Interviewer: What is the target?

Designer: A bacterial STAS domain-containing protein, or possibly one domain of it.

Interviewer: And the site?

Designer: One side includes the target's M4, Y24, N26 and L28. L57, N59 and S60 lie between that patch and a helical stretch bearing M88, K91, T92, I95 and M96. All structures and changes in binding here come from computation, not measurement.

Interviewer: The target sequence is MTEMFSVDVQEKDGGVVILRTHGYLNNLLGKEIISICEEKIEAGKTHFLIDFKDTQLVNSLGISILLEVIQKLQMVGGALGSFNLSPMVNKTFIIMGLDQYSNVFTDETEAVKAYLN

The starting design, a 68-residue helical minibinder, is NDKEEERAKKFQALFEQKDDSKIEEVYDKVFDKYKEKLQKAKKSGNPELLKKVFEQFDIEFEKELESQ

In silico complex, binder last:
């Protein structure tokens, strides 16, 4: 239990994929996120949520990877959403425009409801 | 690359040692310094410029946190 970062993957009924991230969202964690997203997209998943409860900070490399994920999801008619943002992550999302290119939700319940069909 | 990954690992170890309140204090201090430059870059409509300014912010934030 000395991992500095990790991702727990949960698939909800209705096909929504939740990525519960732990640790600093930089290029290391970001590489894991995009790898999982690519795998799930190939398996037919289109709607993804990131739970930021245990990720308090994101840097420019992490943001670049999230923008790439958003673009990949747009290409398949899907979407990326996020919830439980810290104040620091929220500030970064707003200035980098992720709140315009993706959905930011208050909590998991709101997020899952938005992506259920 | 290996060099970026090594830096990321070193900073993550430092990050784990700091209190959350200290991290936020340093973040807000440096963010206040870069806020206008970031907003100006966003307003320009040039995503590469915005990315570069945010990279400058990252570098200064990490250096400042290391100095604490």
């Amino acid at each position: 239990m000395t991992e500095m970062f990790s991702v727990d993957v949960q698939e909800k009924d209705g096909g929504v994929v939740i990525l519960r991230t732990h640790g600093y969202l930089n290029n290391l964690l970001g590489k894991e996120i995009i790898s999982i997203c690519e795998e799930k997209i190939e398996a037919g998943k289109t709607h993804f949520l990131i739970d930021f409860k245990d990720t308090q900070l994101v840097n420019s490399l992490g943001i670049s990877i999230l923008l790439e994920v958003i673009q990949k999801l747009q290409m398949v008619g899907g979407a990326l959403g996020s919830f439980n943002l810290s104040p620091m992550v929220n500030k970064t999302f707003i200035i980098m425009g992720l709140d315009q290119y993706s959905n930011v939700f208050t909590d998991e319940t709101e997020a899952v409801k938005a992506y259920l069909n | 690359n290996d060099k970026e990954e090594e830096r990321a690992k070193k900073f993550q170890a430092l990050f784990e040692q700091k209190d959350d309140s200290k991290i936020e204090e340093v973040y807000d201090k440096v963010f206040d310094k870069y806020k206008e430059k970031l907003q100006k870059a966003k307003k320009s409509g040039n995503p590469e410029l915005l990315k570069k300014v945010f990279e400058q912010f990252d570098i200064e934030f990490e250096k400042e946190l290391e100095s604490q």

Before I order the binder with K42M and E62D, is binding predicted to suffer?

Designer: Yes. On helix 2, K42 hydrogen-bonds to the backbone of the target's I94 and rests on I95. Methionine's side chain cannot donate that bond and settles against M96 instead. On helix 3, D62 loses glutamate's faint target contact. Either could matter, and the starting design remains the current lead.

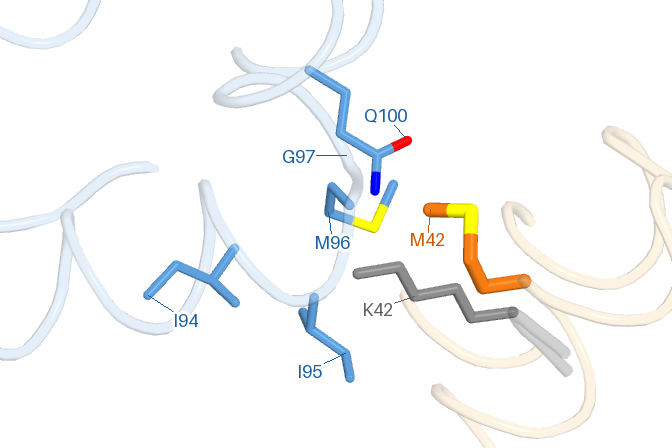
K42M near the target's I94, I95 and M96, with the old side chain gray, the new one orange and target residues blue. Here and below, any dashes link polar atoms that lie close in one sampled model; the text counts only contacts that most of the models share.

Interviewer: Weaker or stronger: the variant with Q12N?

Designer: Stronger, by prediction. This helix 1 residue keeps touching the target's M4 and gains a hydrogen bond to N26. The shorter side chain probably positions its amide better. This becomes the current lead.

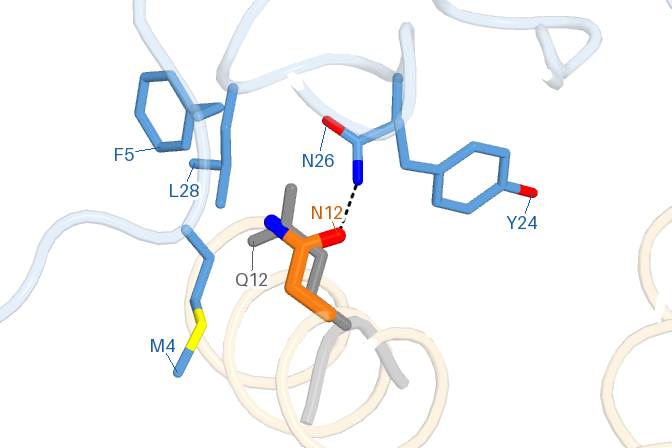
Q12N beside the target's M4 and N26.

Interviewer: Does the E16W, Y27L variant outperform the current lead?

Designer: No, it is predicted to do far worse. W16 meets the target's M4 as glutamate did. On helix 2, leucine keeps Y27's contacts with the target's L57 and M88 but loses its hydrogen bonds to T92 and the M88 backbone. The binder's I23 and E24 also leave M88. That loosening may contribute, though neither mutation is isolated.

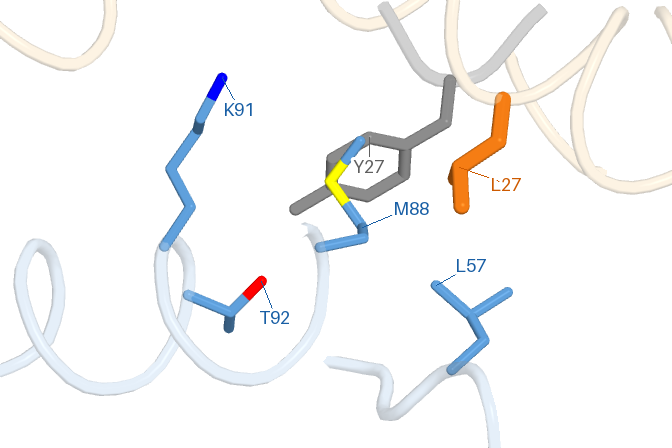
Y27L with the target's L57, M88 and T92.

Interviewer: Is F54G with F61L an upgrade?

Designer: More of a computed sidegrade, so neither is kept. On helix 3, F54 covers the target's N59, S60, I63, T92 and M96, whereas glycine offers only a backbone hydrogen bond to S60. The binder's L61 still meets the target's L57. New contacts, including binder E62 bonding to target N59, may compensate.

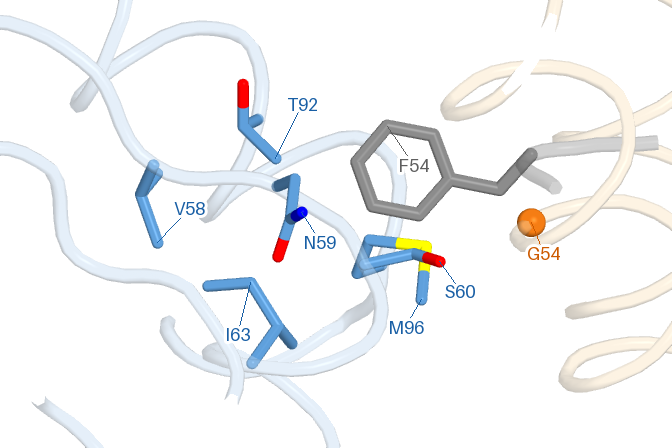
F54G facing the target's S60, I63, T92 and M96.

Interviewer: Would ordering F11I with L50Y cost me binding?

Designer: The prediction says yes. I11 stays against the target's Y24. On helix 3, tyrosine extends L50's contact with the target's M96 to I95 and hydrogen-bonds to both backbones. However, the binder's I23 and Y27 lose interactions with M88, and F54 leaves I63. Local gains may disturb the wider fit.

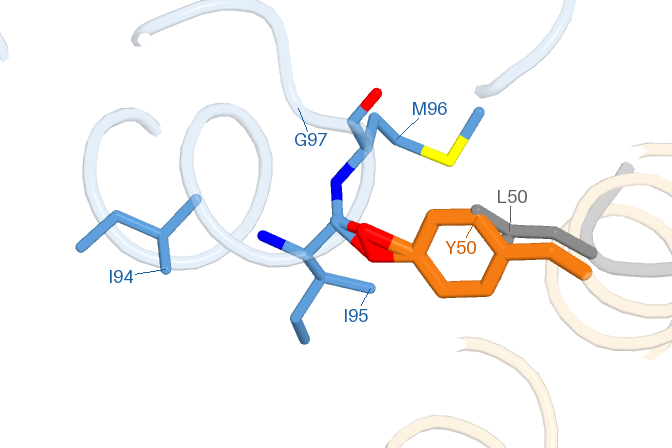
L50Y beside the target's I95 and M96.

Interviewer: Weaker or stronger with Q39M?

Designer: Neither, as modelled. Both side chains lie against the target's I95 from helix 2, and the greasier one brings no evident benefit. Glutamine stays.

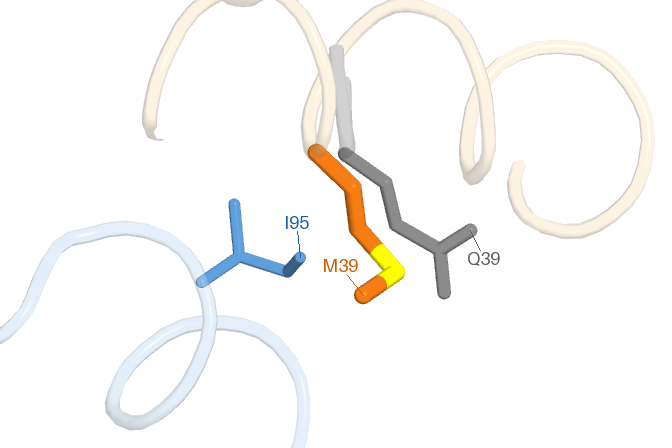
Q39M next to the target's I95.

Interviewer: Is it fair to say E24D beats the current lead?

Designer: No, it is expected to underperform. The binder's E24, on helix 2, leans on the target's M88, which aspartate hardly reaches. Binder Y27 also loses its bond to the M88 backbone. With charge unchanged, length is the likely issue.

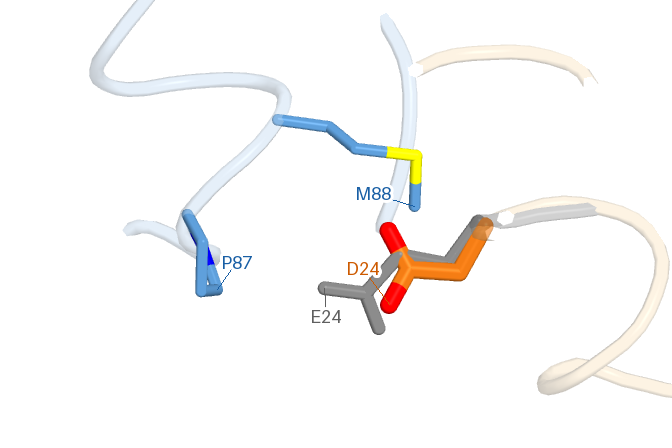
E24D near the target's P87 and M88.

Interviewer: Is E5D an upgrade?

Designer: A predicted sidegrade. On helix 1, aspartate keeps the salt bridge to the target's K31 and the contact with L28, and adds a hydrogen bond to N27. Either acid seems to serve, and the current lead is unchanged.

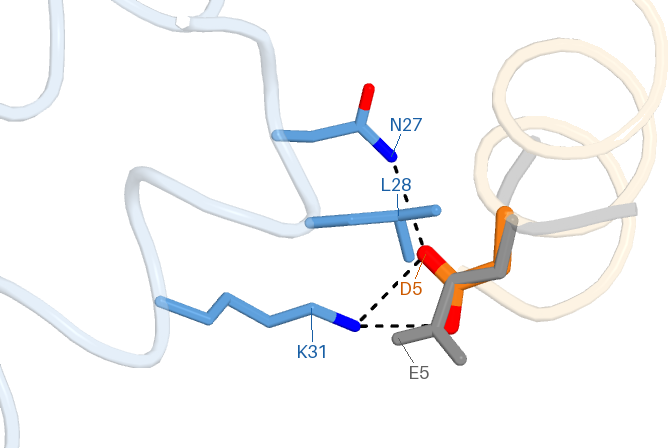
E5D with the target's N27, L28 and K31.

Interviewer: Before F54L goes on the order sheet, does it hurt?

Designer: No, it is essentially neutral in the prediction, and isn't adopted. Leucine still reaches the target's S60, T92 and M96 while letting go of N59 and I63. As with glycine, the ring looks dispensable despite its broad footprint.

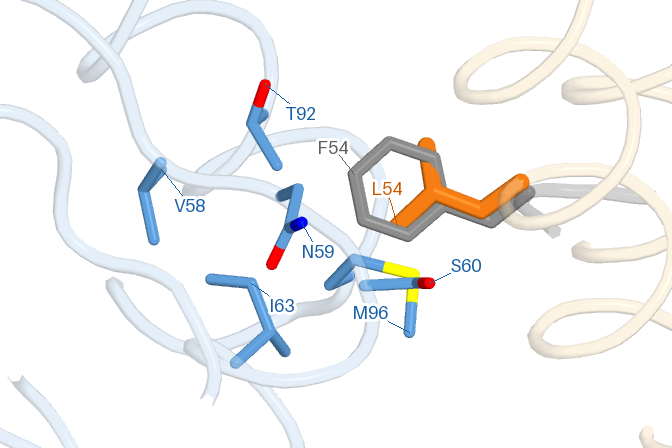
F54L facing the target's S60, T92 and M96.

Interviewer: D28I with F61D: weaker or stronger?

Designer: Predicted to be much weaker. Isoleucine cannot replace binder D28's salt bridge to the target's K91, and aspartate puts a charge where binder F61 met the hydrophobic L57. Both are plausible causes, but this variant has no reliably modelled placement, so its contacts are unknown.

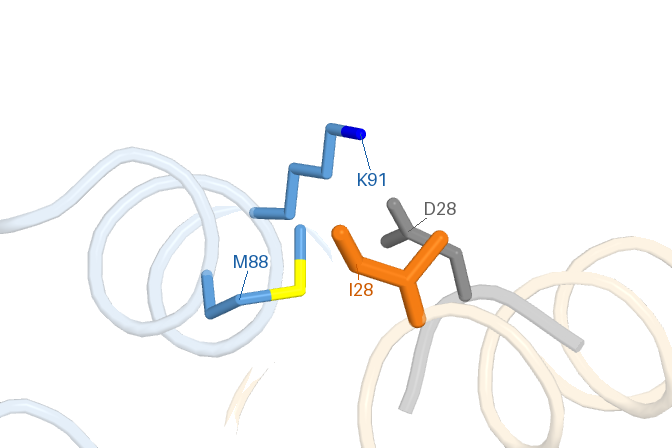
D28I with the target's M88 and K91.

Interviewer: Does the E24Y, D58F variant outperform the current lead?

Designer: No, its computed binding is poorer. The new tyrosine keeps contact with the target's M88 and hydrogen-bonds to Q56. On helix 3, D58 bonds to both the side chain and backbone of the target's S60. Phenylalanine gives that up to lie against the target's Y24, V58 and N59. I suspect the lost polar anchor, without being able to separate the mutations.

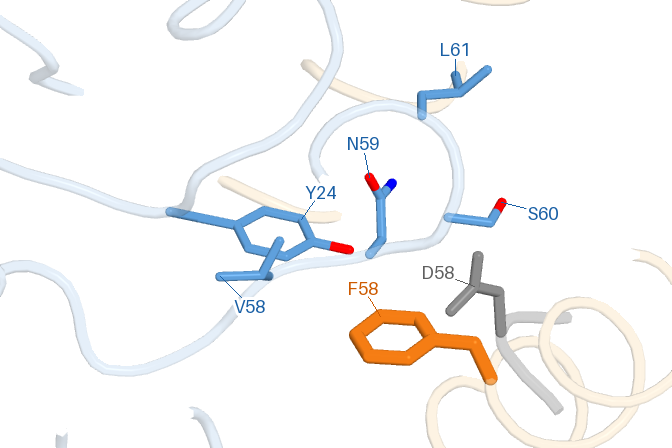
D58F among the target's Y24, V58, N59 and S60.

Interviewer: Is E24I with E62L an upgrade?

Designer: No, a large predicted downgrade. Isoleucine leaves the target's M88 and only grazes Q56, while L62 finds no lasting partner. The binder's I23 and Y27 lose interactions with M88 too. Helix 1 gains contacts, apparently too little to compensate.

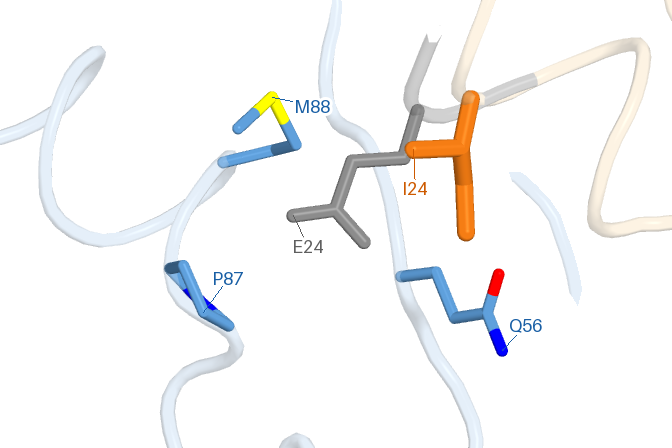
E24I near the target's Q56 and M88.

Interviewer: If I order E4T with I23Y, should I expect binding to suffer?

Designer: Yes, in the model. Binder position 4 only skims the target with either residue. On helix 2, tyrosine trades I23's contact with the target's M88 for L57. That seems the likelier cause, though it isn't isolated.

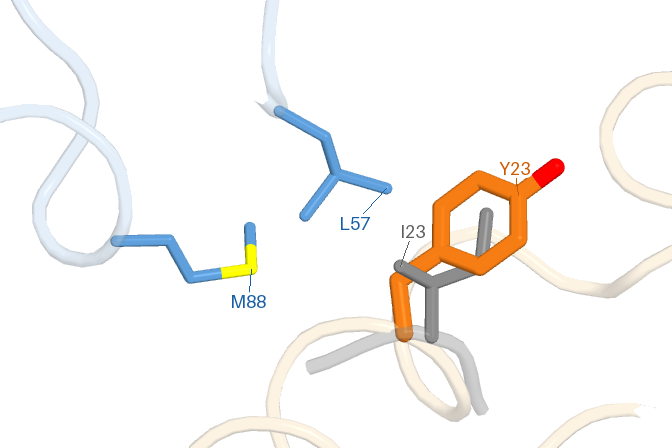
I23Y with the target's L57 and M88.

Interviewer: Weaker or stronger with Y27S and Q39S?

Designer: Neither, by prediction, so the current lead stands. Of tyrosine's partners, S27 keeps only the target's L57, and S39 no longer holds I95. The binder's I23 and E24 leave M88, and D28 loses its salt bridge. Binder F31 picks up M88 and I23 picks up L57, but the contacts don't really explain such tolerance.

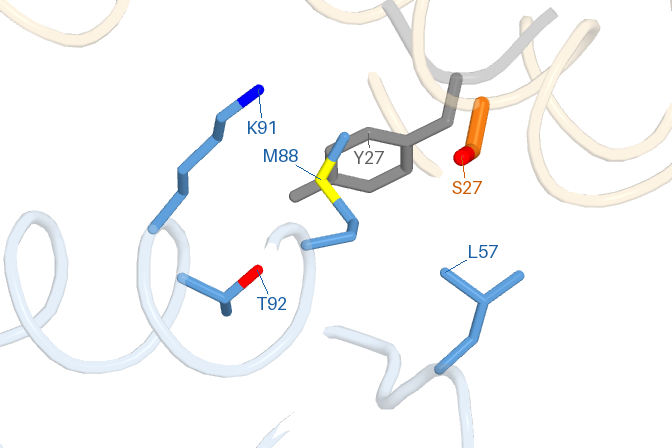
Y27S with the target's L57, M88, K91 and T92.

Interviewer: Would you say A8F with L50M outperforms the current lead?

Designer: No, it is computed to fall far behind. M50 meets the target's M96 as leucine did. On helix 1, A8 touches just the target's L28, while phenylalanine also spreads over N26, N27 and L61. Binder E5 loses its salt bridge and D58 some contact with S60, so the ring may be wedging the surfaces apart.

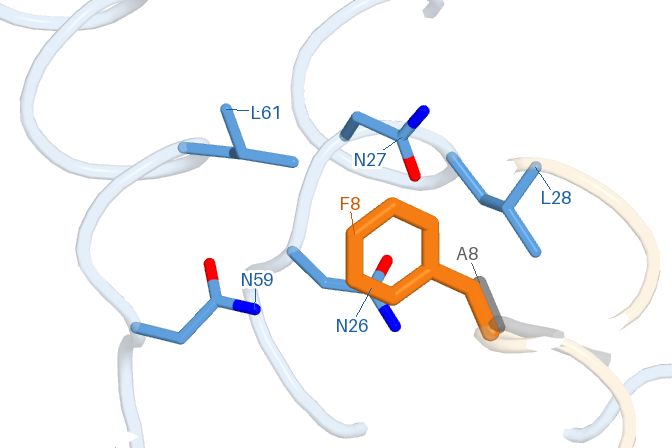
A8F against the target's N26, N27, L28 and L61.

Interviewer: Is E5D with Y27E an upgrade?

Designer: No, a predicted downgrade. D5 makes the same contacts as when it was neutral alone, which points to Y27E. Glutamate keeps touching the target's M88 but loses L57 and tyrosine's hydrogen bonds, and binder I23 leaves M88. A charge probably suits this greasy patch poorly.

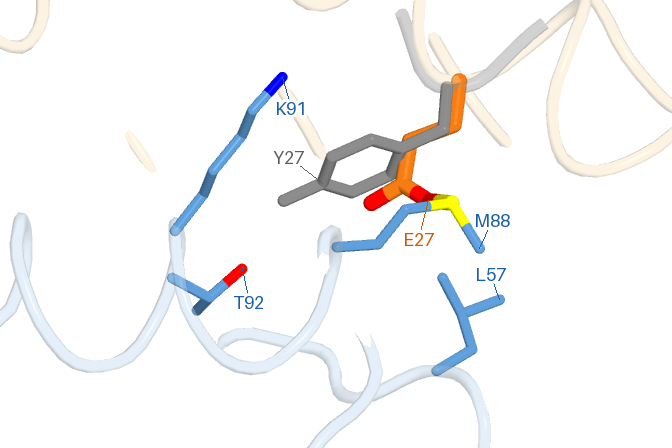
Y27E near the target's L57, M88 and T92.

Interviewer: Before I order F15I with K35L, does the pair hurt binding?

Designer: No, it is predicted to help, and it becomes the current lead. On helix 1, F15 lay against the target's Y24 and L57, while isoleucine merely brushes L57. Position 35, on helix 2, has no stable target contact either way. The contacts don't explain the gain, and neither mutation can take sole credit.

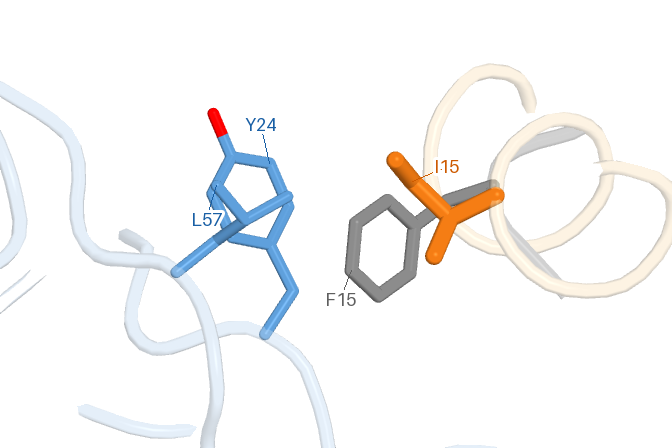
F15I beside the target's Y24 and L57.

Interviewer: Weaker or stronger: E5D with Y27F?

Designer: Stronger, as predicted, and both carry forward. D5 again adds its bond to the target's N27. F27 stays against the target's L57 and M88 while giving up the hydrogen bond to T92, so the hydroxyl seems unnecessary. E5D was neutral on an earlier lead, which suggests Y27F contributes, but it isn't isolated here.

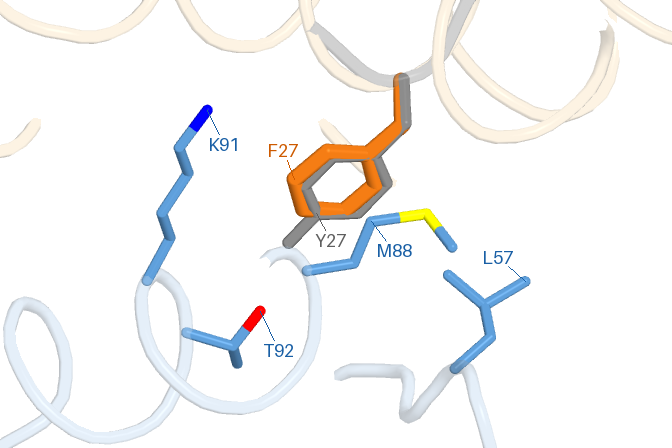
Y27F with the target's L57, M88 and T92.

Interviewer: Which design comes out best overall?

Designer: That one, carrying E5D, Q12N, F15I, Y27F and K35L. Its modelled interface is confident, and it is predicted to bind far better than the starting design.

Its sequence is NDKEDERAKKFNALIEQKDDSKIEEVFDKVFDKYLEKLQKAKKSGNPELLKKVFEQFDIEFEKELESQ

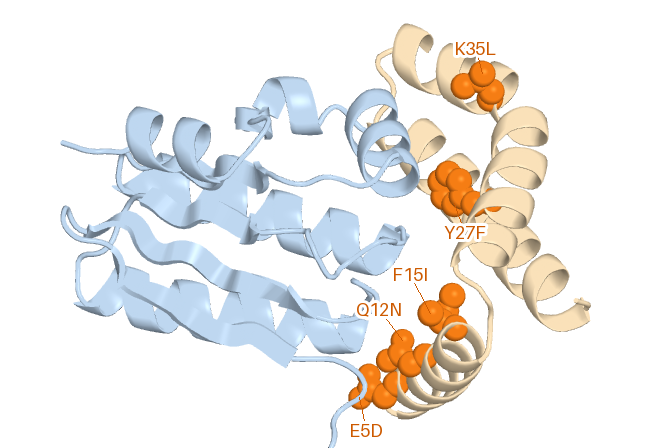
The final complex, with the target pale blue, the binder pale orange and side chains that differ from the start as orange spheres.

Interviewer: So what does this target want from a binder?

Designer: On helix 1, the predictions favor asparagine at 12 to bond with the target's N26, the one mutation that helps on its own. They also favor an acid at 5 facing the target's K31 and, tentatively, a small residue at 8. I15 and L35 are supported only as a pair.

On helix 2, they favor the binder's I23, E24 and F27 gathered around the target's M88, although serine at 27 is tolerated in one combination. The best design also keeps D28 for the target's K91 and K42 for the I94 backbone. On helix 3, it keeps D58 bonding to the target's S60 and hydrophobic residues at 50 and 61 for M96 and L57. Positions 39 and 54 look forgiving.

The predictions argue against shortening E24 or putting an acid at 27. With less certainty, since those mutations come paired, they disfavor an acid at 61, bulky rings at 8, 23 or 50, and hydrophobic replacements for D28, K42 or D58. Extra contacts at one position often accompany losses elsewhere, so judge the whole interface.